Designing an antibody Fv against a DUF1574 family protein

Charged and polar side chains are comfortable in water, and a binder that buries them has to repay the lost hydration with well-placed partners. That was the problem at this site on a DUF1574 family protein from Parabacteroides goldsteinii, where acids and bases mingled with a few hydrophobic residues across helices, strands and loops.

Target sequence: LETCHRNMIRRWVLSLHKIIQFCEDKQIQLILVTTPTWHSYYEHLDKHQLDQLLSTAKELDNNHENVFYFNFLKDDRFNDNDFKDGDHLSEDGAEKFTKILKDSIKHKLDIEL

Starting Fv: VH: EVQLVESGGGLVQPGGSLRLSCAASGFDVSSYIMHWVRQAPGKGLEWVASIWFSSGYTYYADSVKGRFTISADTSKNTAYLQMNSLRAEDTAVYYCARESDYSDYSDSALYWGQGTLVTVSS VL: DIQMTQSPSSLSASVGDRVTITCRASQSKGNSVAWYQQKPGKAPKLLIYSASYLESGVPSRFSGSRSGTDFTLTISSLQPEDFATYYCQQNFGNQVTFGQGTKVEIK

Every structure and binding outcome here was computed, not measured. Binder residues are marked HC (heavy chain) or LC (light chain), and unmarked residues belong to the target. Numbering runs sequentially along each chain.

1. LC Ser32Tyr enlarged a CDR-L1 serine that only grazed Lys108. Predicted affinity rose, and this mutant became the working design. The tyrosine hydrogen-bonded to Asp61 and lay against Asp61, Phe68 and Lys108. Its ring probably filled space that serine had left open while offering the acid a polar partner.

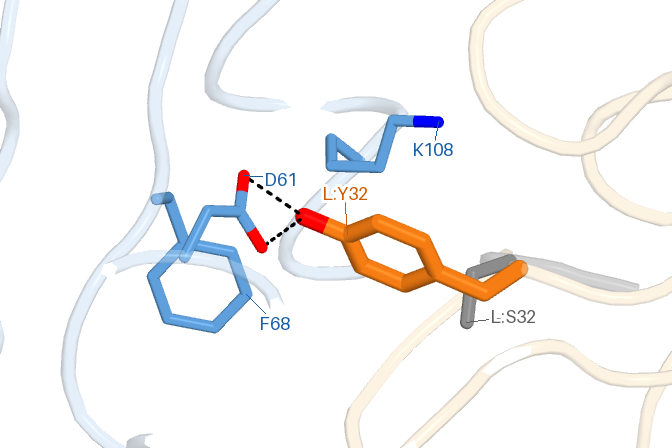
LC Ser32Tyr, with the old side chain in gray, the new one in orange, and target Asp61, Phe68 and Lys108 in blue. Throughout, dashed lines are the polar contacts of just the one model drawn; some don't hold up in repeat predictions, and the text doesn't count them.

2. HC Ser54Tyr came with LC Lys29Tyr. The serine had touched Gln52 and bonded to the Asp51 backbone. The lysine had paired with Asp61 and hydrogen-bonded to the backbones of Asp61, His64 and Val67. Introducing both brought a steep decline in predicted binding. No reliable pose emerged, so lost lysine bonds and crowding by either ring remained only possible explanations.

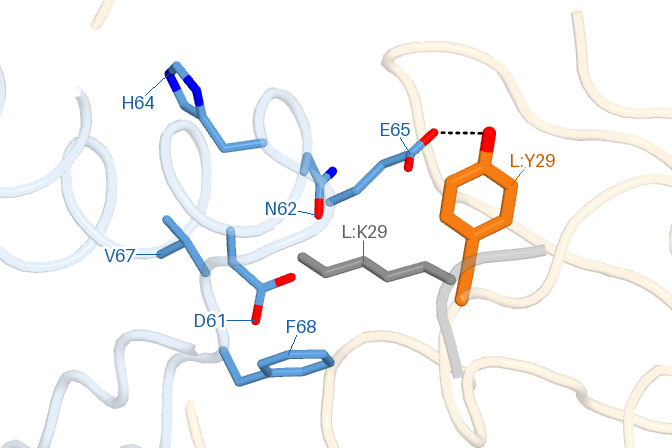
LC Lys29Tyr beside target Asp61, His64, Glu65, Val67 and Phe68.

3. HC Tyr102His changed a CDR-H3 ring resting on Leu54, Lys58, Tyr69 and Asn71. It made predicted binding little different and was not kept. Histidine held no lasting contact, but neighbouring HC Ser103 gained bonds to Asn71 and Asp75, suggesting that the loop compensated.

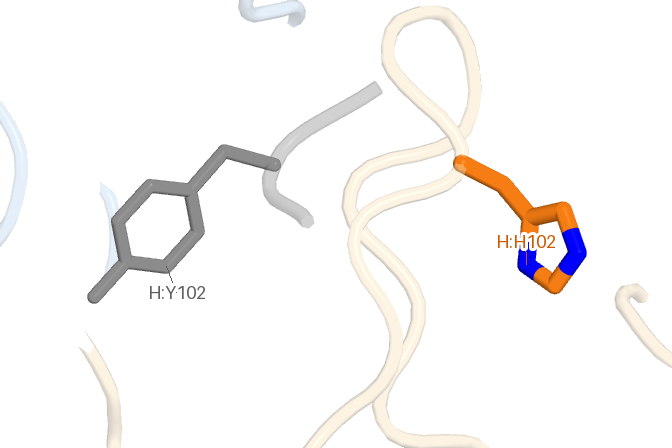
HC Tyr102His, with the old binder laid onto the new pose and no target residue near enough to draw.

4. LC Phe92Pro removed a CDR-L3 ring that lay against Asn62 and Glu65. The mutant showed poorer predicted binding than the working design. Proline only brushed Asn62, and LC Tyr32 lost Phe68. The missing aromatic surface probably mattered, perhaps along with proline's constraint on the backbone.

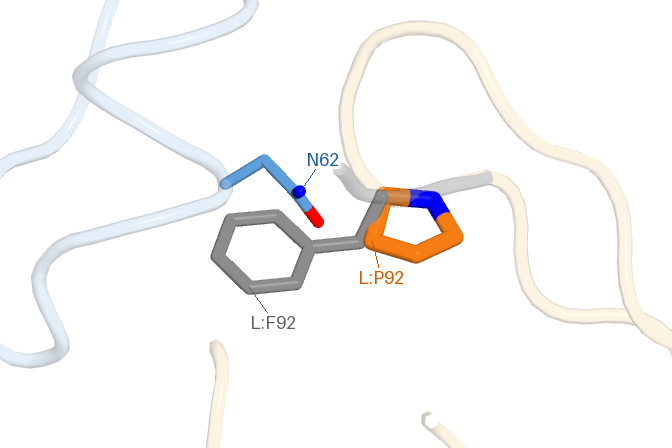
LC Phe92Pro near target Asn62, with the old binder laid onto the new pose.

5. LC Asn94Ser shortened a CDR-L3 residue that hydrogen-bonded to Asn63 and, through its backbone, to Asn62. In the modelled complex, this was an affinity-reducing change. Serine kept only a faint contact with Asn63, apparently lacking the amide's reach.

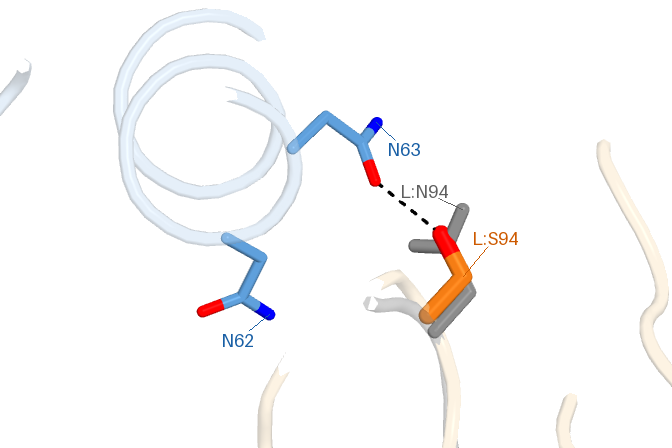
LC Asn94Ser with target Asn62 and Asn63.

6. LC Tyr53Leu and LC Phe92Leu replaced a CDR-L2 ring that touched and hydrogen-bonded to His107, and the ring beside Asn62 and Glu65. With both in place, the Fv was predicted to bind more loosely. LC Leu53 still met His107 but lost the bond, while LC Leu92 scarcely reached Asn62. Either loss could have been responsible.

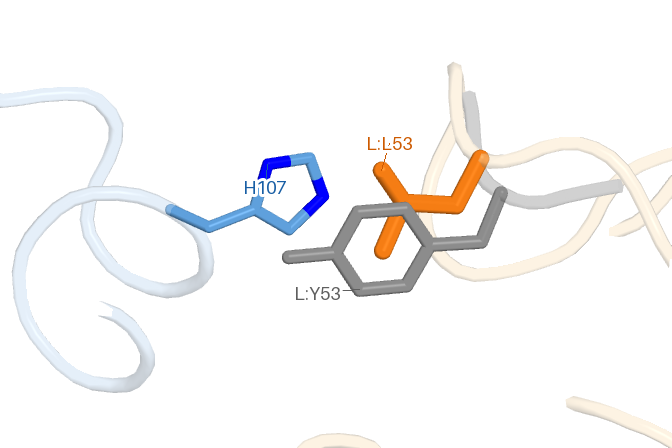
LC Tyr53Leu beside target His107.

7. HC Ser103Asn lengthened a CDR-H3 residue in glancing contact with Asn71. Predicted affinity stayed about level, and the working design stood. Asparagine also just skimmed Asn71, so its amide seemed to find no useful partner.

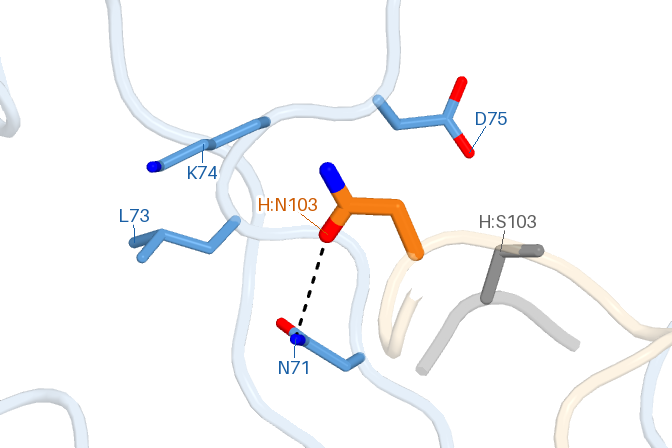
HC Ser103Asn among target Asn71, Leu73, Lys74 and Asp75.

8. HC Tyr105Trp altered a CDR-H3 ring that grazed Arg77, while LC Lys29Asn replaced the CDR-L1 lysine bonded to Asp61 and the nearby backbone. What came of the pair was a large decline in predicted binding, with no trustworthy pose. Asparagine lacks lysine's charge and length, which offered a plausible cause, although the tryptophan could not be excluded.

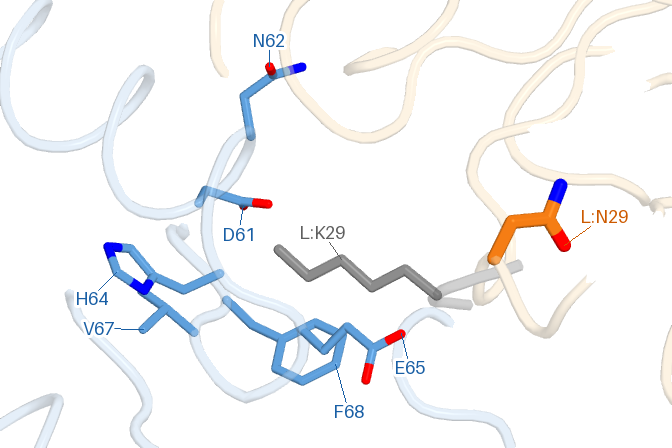
LC Lys29Asn laid onto the earlier design's pose, near target Asp61, His64, Glu65 and Val67.

9. HC Tyr59His changed a CDR-H2 residue at the edge of Glu59, and LC Tyr32Phe removed the hydroxyl from the ring contacting Asp61, Phe68 and Lys108. Together they left predicted binding much the same, and neither was kept. Phenylalanine made no stable contact, whereas histidine hydrogen-bonded to Glu59. A gain may have offset a loss.

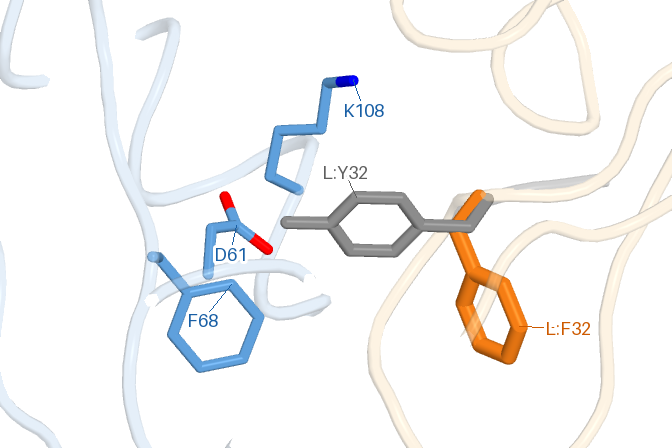
LC Tyr32Phe with target Asp61, Phe68 and Lys108.

10. HC Asp107Val replaced a CDR-H3 acid that formed a salt bridge with Lys108 and a backbone hydrogen bond to Lys58, but sat near the like-charged Asp61. The mutant showed weaker computed binding. Valine found no steady partner, and LC Tyr53 lost its bond to His107. The acid's attractions apparently outweighed its repulsion.

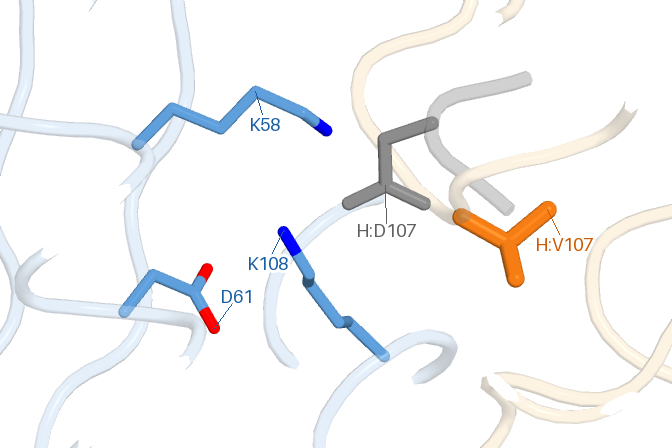
HC Asp107Val among target Lys58, Asp61 and Lys108.

11. HC Ser31Asn enlarged a CDR-H1 serine hydrogen-bonded to Lys47 and Asp51. For the complex, the edit was predicted to reduce affinity. Asparagine retained only the Lys47 bond, and the salt bridge from HC Asp28 to Lys47 disappeared. The small hydroxyl probably fitted this polar network better.

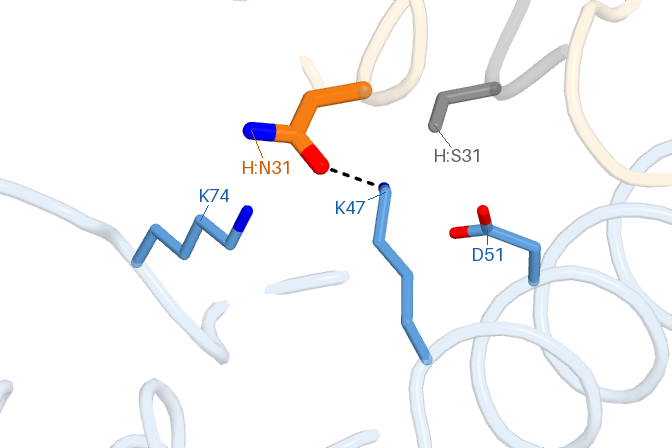
HC Ser31Asn near target Lys47, Asp51 and Lys74.

12. HC Ile33Arg put a charge in CDR-H1 where isoleucine had leaned on Lys58. Once it was made, the Fv was expected to bind more tightly, and this became the working design. Arginine itself hardly touched Asn62, but HC Trp52 and HC Ser54 gained contacts with target Ser55. The benefit may have been indirect, since arginine's own contacts did not explain it.

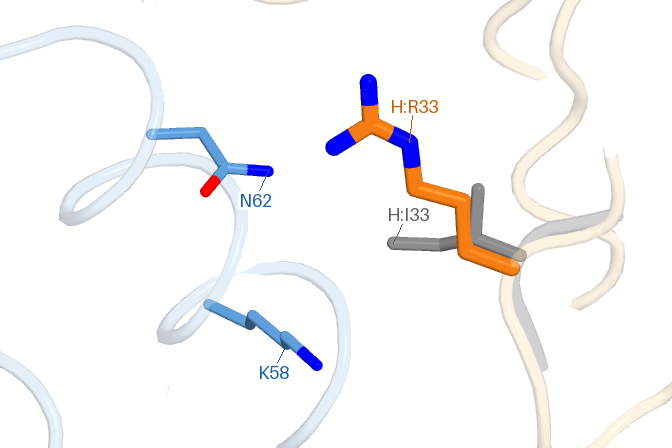
HC Ile33Arg with target Lys58 and Asn62.

13. HC Trp52Tyr shrank a CDR-H2 ring lying across target Ser55, Lys58 and Glu59. The result was near parity in predicted affinity, and tryptophan stayed. Tyrosine covered the same residues, and HC Arg33 gained a salt bridge to Glu59, so the smaller ring seemed sufficient in this setting.

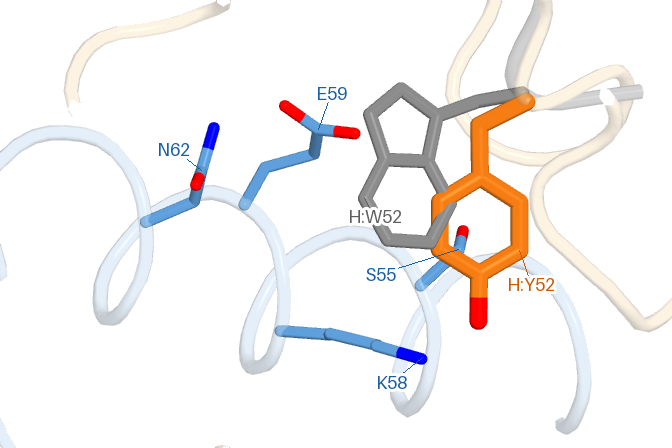
HC Trp52Tyr beside target Ser55, Lys58, Glu59 and Asn62.

14. HC Asp104Val removed a CDR-H3 acid that paired with Arg77, bonded to target Ser104 and touched Phe72. Introducing it produced no clear shift in predicted binding, so the working design was unchanged. Valine retained Phe72, and HC Tyr105 settled against His107. The lost polar bonds may have done little more than repay the cost of dehydrating the acid.

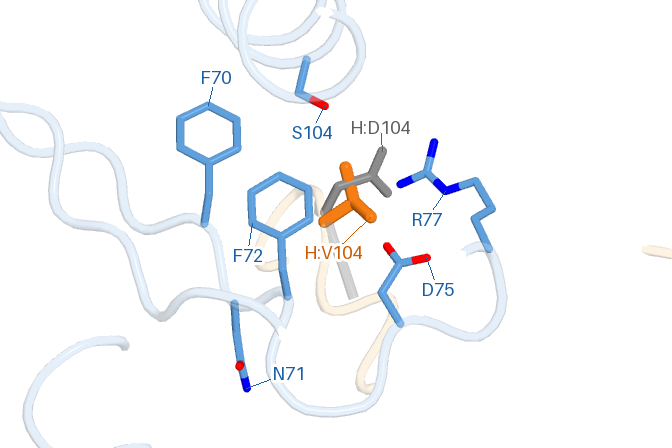
HC Asp104Val near target Phe72, Asp75, Arg77 and Ser104.

15. HC Asp101Leu, at a CDR-H3 position with no persistent contact, was combined with HC Asp104Val, which again removed the acid facing Arg77 and target Ser104. The pair made predicted binding stronger and entered the working design. Leucine nestled against target Asp51, Leu54 and Ser55, valine met Phe72 and Asp75, and both backbones bonded to Asn71. Since valine alone had been neutral, leucine's packing probably drove the gain, possibly with valine's help.

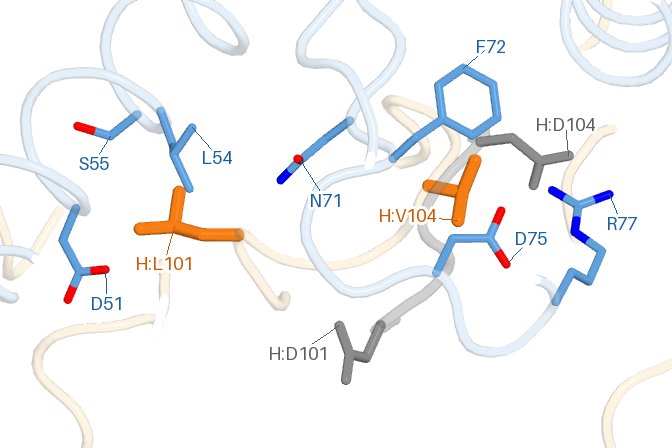
HC Asp101Leu and HC Asp104Val among target Asp51, Leu54, Ser55, Asn71, Phe72 and Asp75.

16. HC Trp52Tyr was tried in this new background, where tryptophan still covered target Ser55, Lys58 and Glu59. The mutant showed poorer predicted binding. Tyrosine sat against Asp51 and Ser55, HC Leu101 lost Asp51, and Lys58 lost its bond to HC Ser100 while lying near the like-charged HC Arg33. The altered CDR-H3 may have made the smaller ring harder to accommodate.

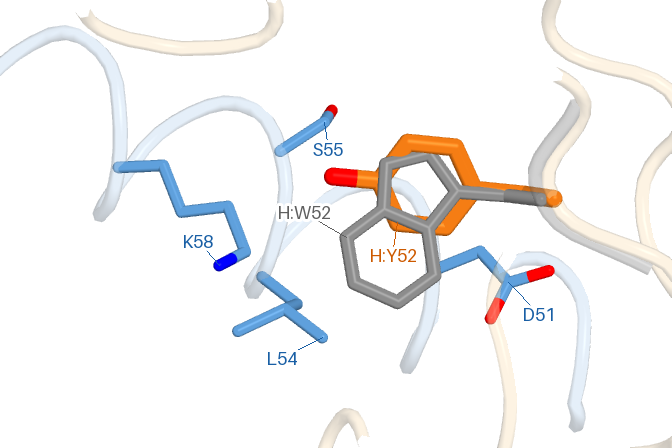
HC Trp52Tyr near target Asp51, Leu54, Ser55 and Lys58, with the old binder laid onto the new pose.

17. HC Ser31Thr added a methyl to the serine bonded to Lys47 and Asp51, and LC Gln95His changed a CDR-L3 residue without a steady contact. The combination lowered the modelled affinity and was not kept. Threonine touched Asp51 but lost the hydrogen bonds, HC Asp28 parted from Lys47, and histidine remained unengaged. The resemblance to HC Ser31Asn pointed to threonine, though the edits were not separated.

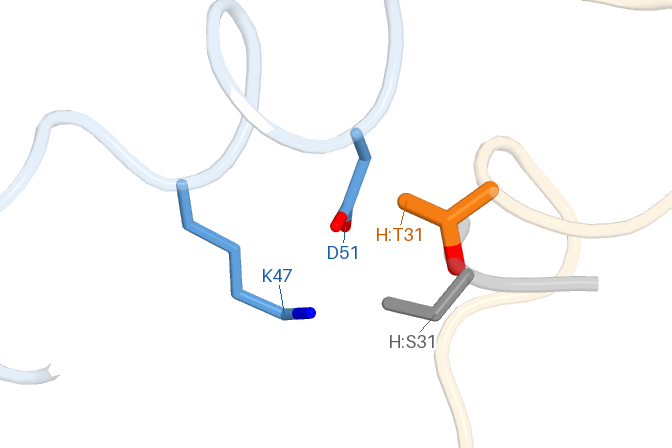
HC Ser31Thr with target Lys47 and Asp51.

The best design was mutant 15, carrying LC Ser32Tyr, HC Ile33Arg, HC Asp101Leu and HC Asp104Val. It was predicted to bind far better than the start, with moderate confidence in the modelled interface.

Final sequence: VH: EVQLVESGGGLVQPGGSLRLSCAASGFDVSSYRMHWVRQAPGKGLEWVASIWFSSGYTYYADSVKGRFTISADTSKNTAYLQMNSLRAEDTAVYYCARESLYSVYSDSALYWGQGTLVTVSS VL: DIQMTQSPSSLSASVGDRVTITCRASQSKGNYVAWYQQKPGKAPKLLIYSASYLESGVPSRFSGSRSGTDFTLTISSLQPEDFATYYCQQNFGNQVTFGQGTKVEIK

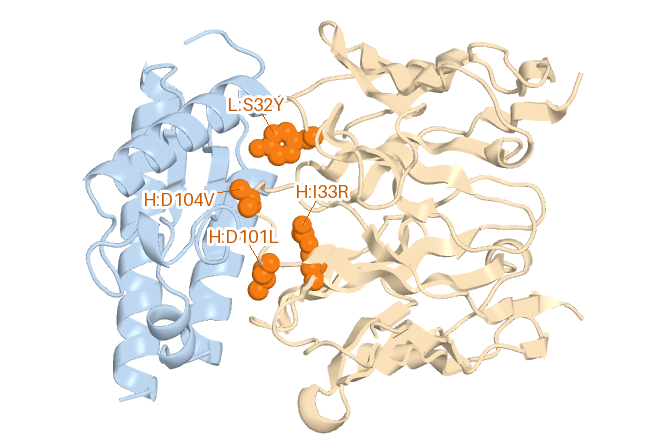
The final complex, with the target in pale blue, the binder in pale orange, and side chains that differ from the start as orange spheres.

The predictions favored adding packing around a preserved polar network. In the light chain, that meant LC Tyr32 and the long, positive LC Lys29 around Asp61, an aromatic LC Phe92 by Glu65, and the amide of LC Asn94 at Asn63. In the heavy chain, they favored a small hydroxyl at HC Ser31, an acid at HC Asp107 facing Lys108, and hydrophobic HC Leu101 with HC Val104 near Leu54 and Phe72. HC Arg33 was preferred for less clear reasons, and the broad ring of HC Trp52 mattered once CDR-H3 had changed. They argued against enlarging HC Ser31, shortening LC Asn94, or removing the LC Phe92 ring or the HC Asp107 charge. Replacing LC Lys29 looked riskiest, although it was only ever changed alongside another edit.